Designing a minibinder against a Planococcus sigma24 family protein

The target was a DNA-directed RNA polymerase specialized sigma24 family protein from Planococcus, possibly a single domain of it.

Target sequence: MSIDEQLIRRLADRDKQALSEIYDRYHLLVWNFARRNQADQASCEELVHFVFHELWARPVEFENGRKLAIALIECCKSKMAVQQKMKKCC

Starting minibinder: SEEELEEAAELVFEFGIFYLEEAEDDEEMVEVLSRKLRKHPRKARRLKELLERSGSIKEIVEEAARVYGPQMGELAEEILKILKSQ

Co-folded model of the target and the binder:
């Protein structure tokens, strides 16, 4: 069982230390993805916070047969897509 | 040079993100990465040039991991192996 799988199982058991460990492993990936796609630092910070909040709220959804890195990036993309649709003017 | 190492790591990050955005559960990493390298030939050629000037997959892998996280270092190794084999 991979370290990521162990960490997600600890999150499902509501272990906050596991969240901190996942953050240490993945925040640079998520941060740099956000910076590539957001106009300012505040938006990047909001996206990073959103992703890790969702991970804490629904950890099992991040384990569903995908690598954790892929799941985190898909969470980012889903949030950005909702933001884009809400900001478009018709 | 240090600037070239940073440029190589950034290109690795871009290809790593292309992979993470489109990889499917049943696709091989090498096939997906090869497809992305072909879709972006100018970036792929530049990364290959930087690899040849560096002579060191290890240096680029370490820079990618340092700046963009350990998962990017793992992807970097696979990306650079594909380019070296071409």
């Amino acid at each position: 069982m991979s370290i990521d799988e162990q960490l997600i199982r600890r999150l499902a058991d509501r272990d906050k230390q596991a969240l901190s460990e996942i953050y240490d492993r993945y925040h640079l990936l998520v941060w740099n993805f956000a910076r590539r796609n957001q106009a300012d630092q505040a938006s990047c910070e909001e996206l990073v916070h959103f992703v890790f909040h969702e991970l804490w709220a629904r950890p099992v959804e991040f384990e569903n047969g995908r690598k954790l890195a892929i799941a985190l990036i898909e969470c980012c993309k889903s949030k950005m897509a909702v933001q884009q649709k809400m900001k478009k003017c018709c | 040079s240090e600037e070239e190492l940073e440029e190589a790591a950034e290109l690795v990050f871009e290809f790593g993100i292309f992979y993470l955005e489109e990889a499917e559960d049943d696709e091989e990493m090498v096939e997906v990465l090869s497809r992305k390298l072909r879709k972006h030939p100018r970036k792929a050629r530049r990364l290959k040039e930087l690899l040849e000037r560096s002579g060191s997959i290890k240096e680029i892998v370490e820079e990618a991991a340092r700046v963009y996280g350990p998962q990017m270092g793992e992807l970097a190794e696979e990306i650079l192996k594909i380019l070296k084999s071409q």

All structures and changes in binding described here came from a model's assessment of each variant's interface, and none was measured.

The first design carried p.Glu14Lys, in the binder's first helix, where the glutamate lay against target Arg36. Predicted binding was essentially unchanged, and the starting design remained the current lead. The lysine only grazed Arg36, which suggested that the original contact contributed little.

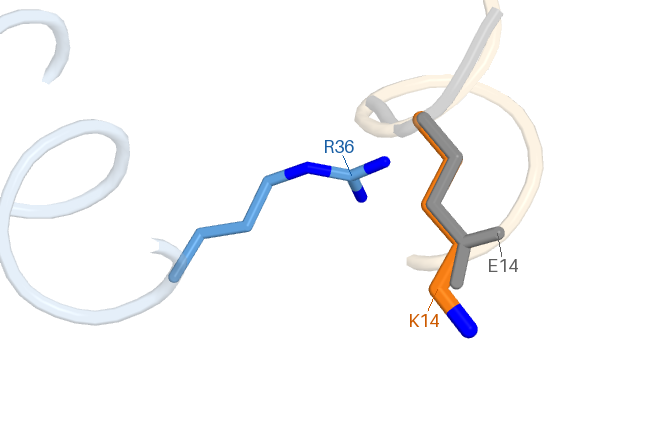
The p.Glu14Lys substitution beside target Arg36, with the old side chain in gray, the new one in orange and target residues in blue. Only one of the repeated predictions is pictured each time, with dashes for its possible hydrogen bonds; only those that persist from model to model count as bonds in the text.

Next came p.Val67Gly + p.Gln71Glu. Val67, in binder helix 4, made a backbone hydrogen bond to target Asn32, and Gln71, in helix 5, rested on target Tyr26. The pair was predicted to destabilize the complex and was dropped. Gly67 lost the hydrogen bond and only brushed target Leu28 and Asn32. Glu71 touched target Tyr26 and Ala69 and formed a salt bridge with target Lys67, but also sat near the like charge of target Asp4. That repulsion, or a helix loosened by glycine, may have outweighed the new bridge.

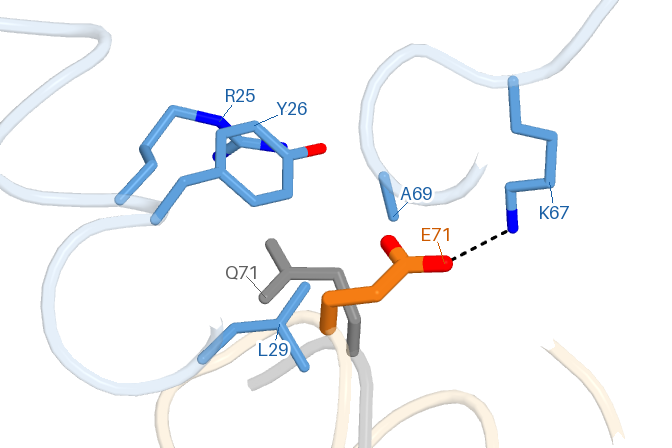
The p.Gln71Glu substitution with target Arg25, Tyr26, Leu29, Lys67 and Ala69.

In p.Lys36His + p.Val61Ala, the changes fell in binder helices 2 and 4, at residues with no lasting contact with the target. This design was predicted to improve binding and became the current lead. Neither new side chain reached the target, and binder Leu20 lost its contact with target Ile70. The contacts did not explain the gain, and neither substitution could be credited alone.

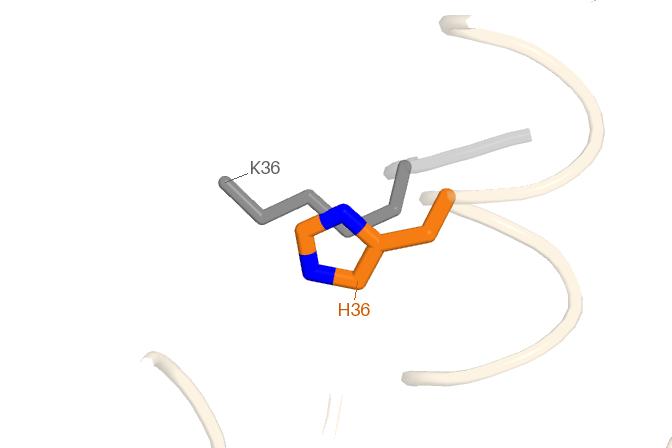
The p.Lys36His substitution, with no target residue near enough to be drawn.

The design p.Glu10Asn + p.Phe13Glu altered neighboring turns of binder helix 1. Glu10 formed a salt bridge with target Arg36, while Phe13 lay against target Asn32 and Arg36. The prediction was a severe impairment of binding, and the lead stood. The model could no longer place the binder with confidence, so no new contacts could be read. Removing the bridging charge and replacing an aromatic ring with a carboxylate were both plausible causes.

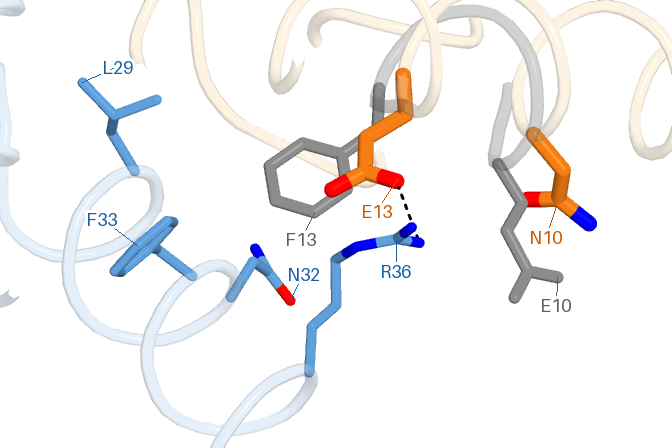
The p.Glu10Asn + p.Phe13Glu substitutions with target Leu29, Asn32, Phe33 and Arg36.

Also in helix 1, p.Glu21Ala shortened a glutamate that, in this lead, made only glancing contact with target Phe33, Ile73 and Lys77. It was predicted to destabilize the complex greatly and was set aside. Ala21 made a backbone hydrogen bond to target Lys77, and the local contacts offered no clear reason for so large a loss.

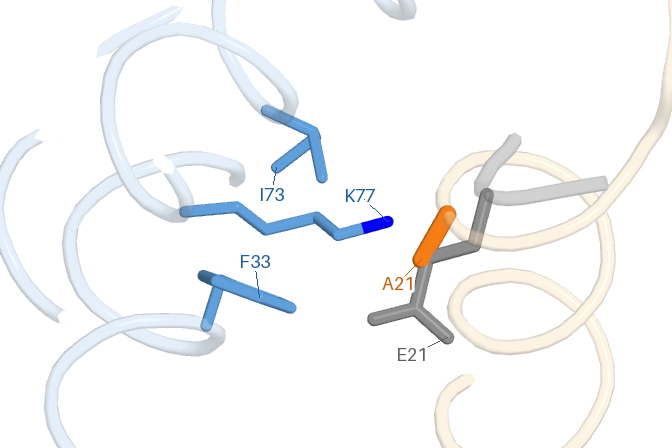
The p.Glu21Ala substitution with target Phe33, Ile73 and Lys77.

With p.Glu10Asp + p.Phe13Tyr, the changes returned to the binder glutamate that bridged to target Arg36 and the ring that covered target Asn32 and Arg36. Binding was predicted to be far weaker than in the lead, which was retained. Again there was no reliable binding pose. Although charge and aromaticity were both preserved, aspartate has a shorter reach and tyrosine adds a hydroxyl, and either might have spoiled a close fit.

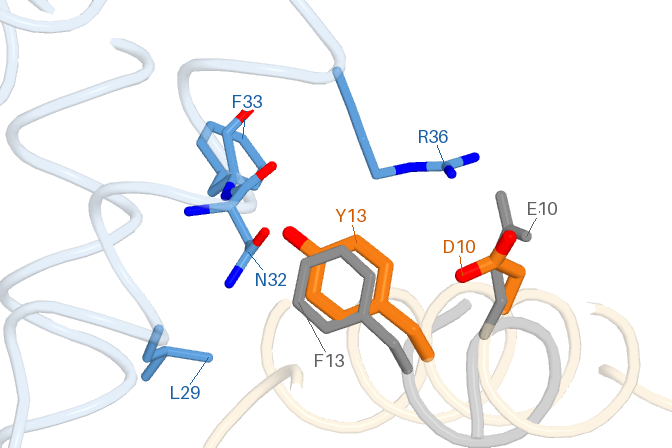
The p.Glu10Asp + p.Phe13Tyr substitutions with target Leu29, Asn32, Phe33 and Arg36.

The following design was p.Lys58Glu + p.Gln71Pro. Lys58, in binder helix 4, had no stable partner on the target, whereas Gln71 hydrogen-bonded to the backbone of target Arg25 and leaned on Tyr26. Together the substitutions were predicted to stabilize the complex, and both were carried into the new lead. Glu58 stayed clear of the target, but Pro71 nestled against Arg25 and Tyr26. Binder Pro70 now also met target Arg25, and binder Glu74 formed a salt bridge with it, while binder Glu14 lost one with target Arg36. Proline suits the first turn of a helix and may have set helix 5 in a favorable position, although a contribution from Glu58 could not be excluded.

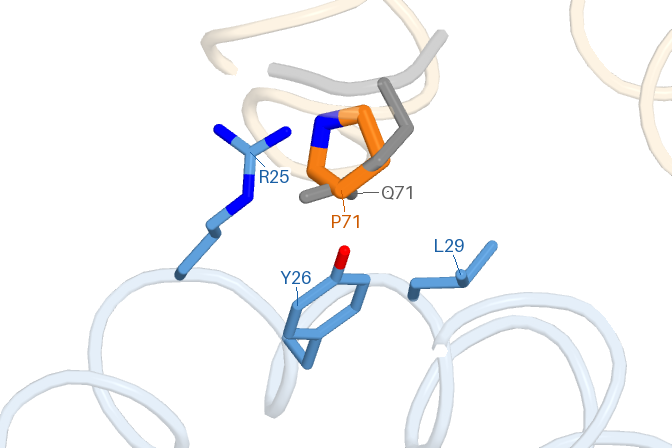
The p.Gln71Pro substitution with target Arg25, Tyr26 and Leu29.

Two hydrophobic residues were exchanged in p.Leu20Ile + p.Met72Leu. Leu20, in binder helix 1, sat among target Leu29, Ala69, Ile70 and Ile73, and Met72, in helix 5, just reached Leu29. This combination was predicted to impair binding, so it was not kept. Ile20 had the same neighbors and Leu72 made fuller contact with Leu29, but binder Glu21 came away from target Phe33. Isoleucine branches closer to the backbone and may have fitted the patch less well, though the contacts gave little direct evidence.

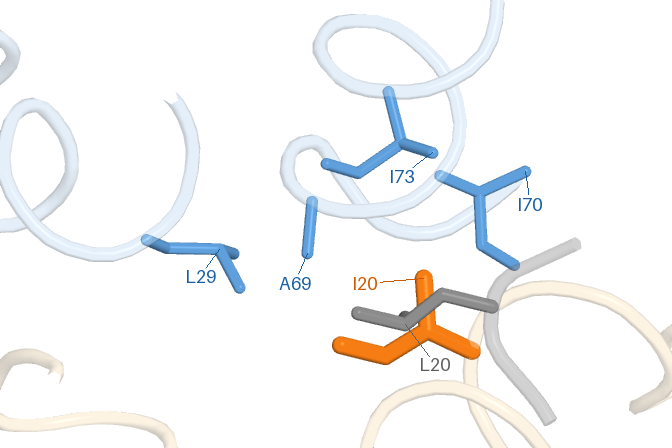
The p.Leu20Ile substitution with target Leu29, Ala69, Ile70 and Ile73.

Then p.Phe13Thr + p.Phe18Tyr changed two rings on binder helix 1. In this lead Phe13 rested on target Asn32, and Phe18 made no consistent target contact. A large destabilization of the complex was predicted, leaving the lead in place. Neither new residue engaged the target, and Asp25, in a binder loop, lost contact with target Arg66. Threonine was probably too small to cover the surface that the ring had occupied.

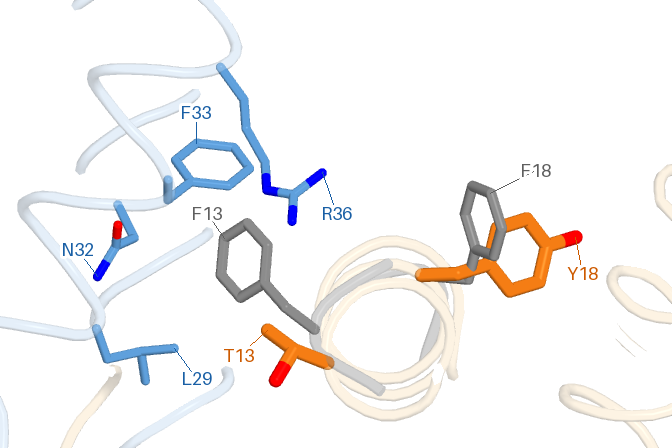
The p.Phe13Thr + p.Phe18Tyr substitutions with target Leu29, Asn32, Phe33 and Arg36.

On its own, p.Phe13Met replaced the binder's ring on target Asn32 with a flexible nonpolar chain. It was predicted to impair binding sharply and was discarded. Met13 lay against target Arg36 instead of Asn32. Because nothing else had been substituted, this was direct evidence that position 13 mattered, and it suggested a need for phenylalanine's flat, rigid shape as well as its hydrophobicity.

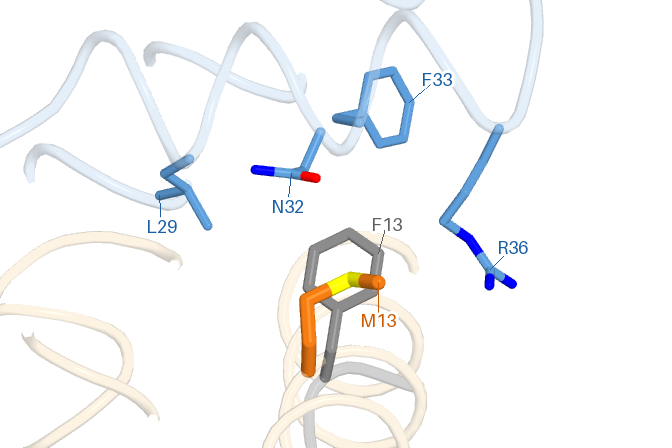
The p.Phe13Met substitution with target Leu29, Asn32, Phe33 and Arg36.

The design p.Phe13Ser + p.Tyr68Ile replaced two binder rings that both touched target Asn32. Tyr68, in helix 4, also shared a backbone-to-backbone hydrogen bond with target Leu29. The complex was predicted to be less stable, and the lead did not change. Ser13 no longer held on to the target, while Ile68 kept the backbone bond and contacted both Leu29 and Asn32. Binder Glu78 gained a salt bridge with target Lys67, but binder Asp25 left target Arg66 and binder Val67 lost its bond to Asn32. The new contacts may have partly offset the missing phenylalanine.

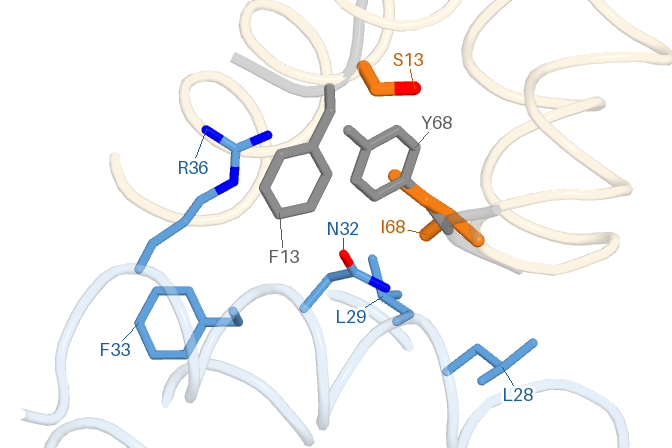
The p.Phe13Ser + p.Tyr68Ile substitutions with target Leu28, Leu29, Asn32, Phe33 and Arg36.

In p.Phe13Ser + p.Leu20Met, the binder's ring on target Asn32 was changed along with the leucine lying among target Leu29, Ala69, Ile70 and Ile73. Here the predicted impairment of binding was large, and neither substitution was adopted. Ser13 again found no partner, Met20 kept the leucine's neighbors except Ile73, and binder Asp25 parted from target Arg66. Weakening both of these sites on helix 1 probably left it poorly anchored.

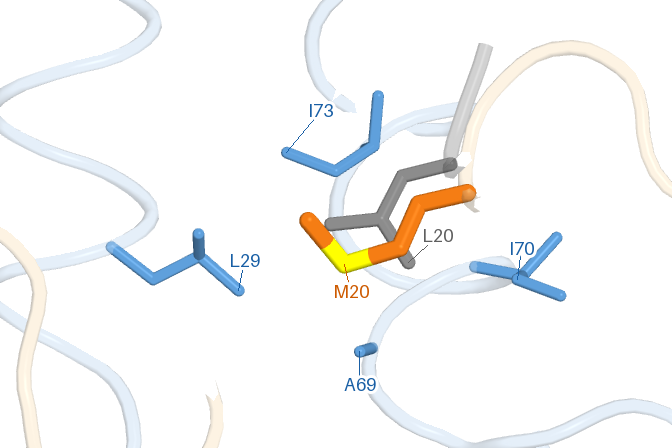
The p.Leu20Met substitution with target Leu29, Ala69, Ile70 and Ile73.

The pair p.Tyr68Glu + p.Pro71Leu spanned the junction of binder helices 4 and 5. Tyr68 touched target Asn32 and bonded to the backbone of Leu29, and Pro71 sat against target Arg25 and Tyr26. The design was predicted to destabilize the complex substantially and went no further. Glu68 kept the backbone bond but lost Asn32, and Leu71 only skimmed target Leu29 and Ala69. Binder Glu74 lost its bridge to target Arg25, and binder Leu20 left target Ala69 and Ile73. Binder Glu10 gained a bridge to target Arg36 and binder Phe13 met target Phe33, which suggested that the binder had shifted as its hold around Arg25 loosened.

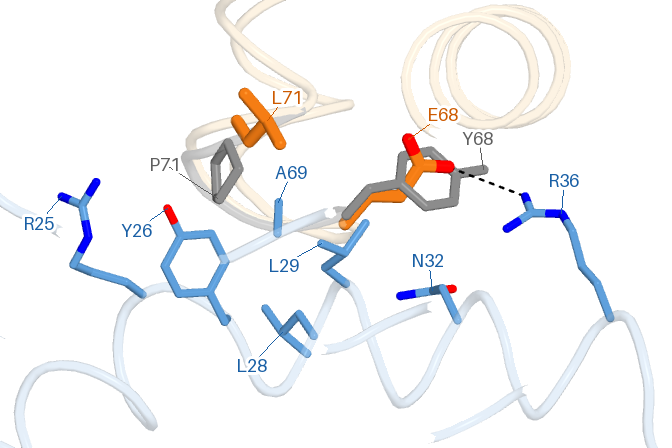
The p.Tyr68Glu + p.Pro71Leu substitutions with target Arg25, Tyr26, Leu28, Leu29, Asn32, Arg36 and Ala69.

At the same junction, p.Gly69Phe + p.Pro71Val changed a binder loop glycine that lightly touched target Arg25 and Leu28, and the proline on Arg25 and Tyr26. Predicted binding fell steeply, so the lead was kept. Phe69 contacted target Leu28 and Leu29, while Val71 retained only Tyr26. Binder Ile17, Asp25 and Val67 lost their respective contacts with target Phe33, Arg66 and Asn32. Glycine and proline can each shape a tight turn, and replacing both may have distorted this one.

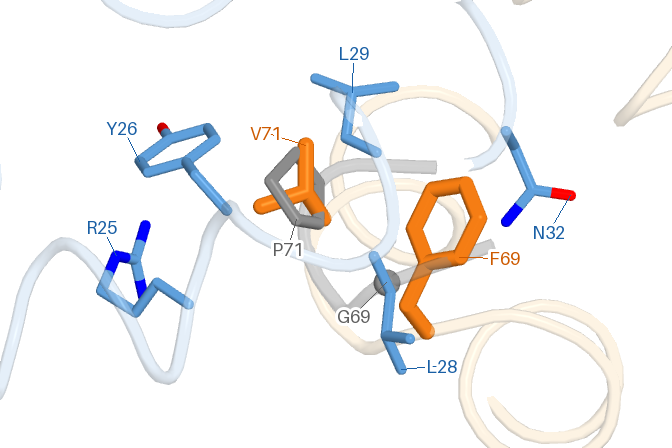
The p.Gly69Phe + p.Pro71Val substitutions with target Arg25, Tyr26, Leu28, Leu29 and Asn32.

The substitution p.Glu21Ala was then made in the lead that now contained Glu58 and Pro71. In this setting binder Glu21 lay against target Phe33 and made a backbone hydrogen bond to target Lys77. The change was predicted to improve binding, and this design became the current lead. Ala21 kept the bond, which needs no long side chain, but gave up Phe33. Binder Leu20 also lost target Ile73, and binder Asp25 no longer lay against target Arg66. These contacts did not account for the gain. Since the same substitution had been strongly unfavorable earlier, its effect apparently depended on the rest of the binder.

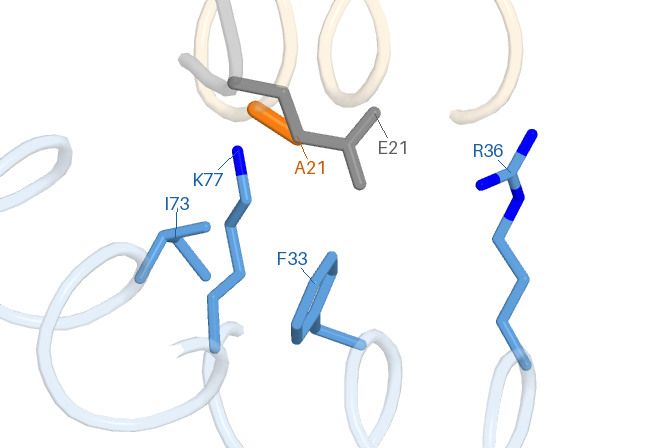
The p.Glu21Ala substitution with target Phe33, Arg36, Ile73 and Lys77.

In p.Arg66Phe + p.Glu74Arg, binder Arg66 in helix 4 had only a faint contact with target Leu28, and binder Glu74 in helix 5 formed the salt bridge with target Arg25. The substitutions were predicted to destabilize the complex severely and were rejected. No trustworthy pose emerged. Putting an arginine opposite Arg25 would turn attraction into repulsion, a likely cause, although the new phenylalanine may have contributed.

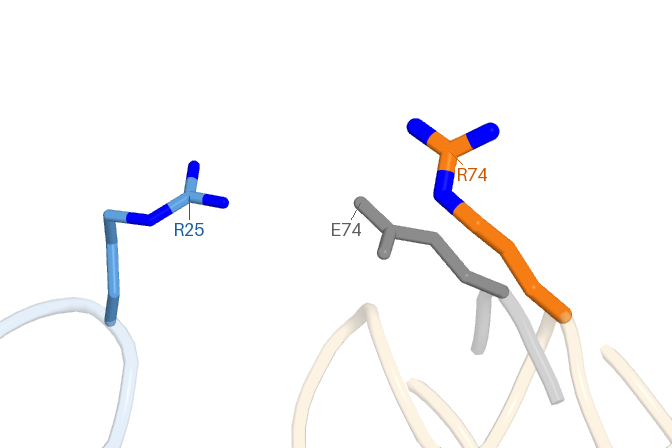
The p.Glu74Arg substitution with target Arg25.

The best design overall therefore carried p.Glu21Ala + p.Lys36His + p.Lys58Glu + p.Val61Ala + p.Gln71Pro. It was predicted to bind far better than the starting design, with a confidently modelled interface.

Final minibinder: SEEELEEAAELVFEFGIFYLAEAEDDEEMVEVLSRHLRKHPRKARRLKELLERSGSIEEIAEEAARVYGPPMGELAEEILKILKSQ

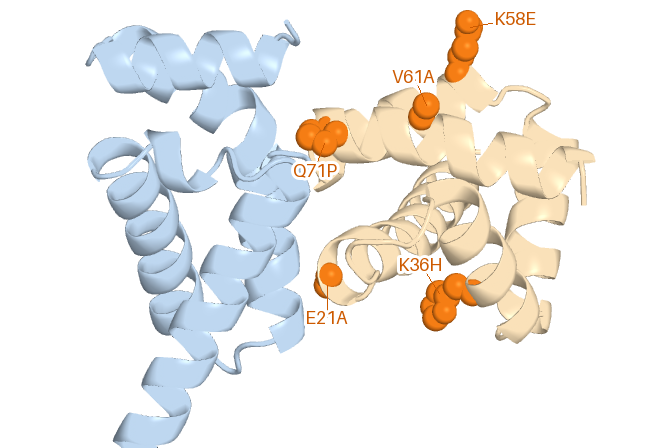
The whole final complex, with the target in pale blue, the binder in pale orange and the side chains that differ from the start as orange spheres.

For this target, the predictions favored a binder that covered the helical surface around Leu29, Asn32 and Phe33 with well-fitted nonpolar side chains. On binder helix 1, that meant phenylalanine at 13 against Asn32, isoleucine at 17 against Phe33, Arg36 and Ile73, and leucine at 20 against Leu29 and Ala69. Alanine at 21 kept a backbone bond to target Lys77, but was favored only in the background containing Glu58 and Pro71. On helix 4, Val67 and Tyr68 supplied backbone bonds to target Asn32 and Leu29, with the tyrosine also resting on Asn32. Beyond them, the favored arrangement was glycine at 69, prolines at 70 and 71 against target Arg25, and contact between Pro71 and target Tyr26. Acidic side chains at binder positions 74 and 25 formed salt bridges with target Arg25 and Arg66, respectively, although binder Asp25 also lay near the like charge of target Glu74.

The predictions argued most clearly against replacing binder Phe13, since every design that did so fared worse. With less certainty, because the substitutions came in pairs, they also disfavored changing Glu10, Leu20, Val67 or Tyr68, putting bulkier residues in the turn at 69 to 71, and placing a positive charge opposite target Arg25.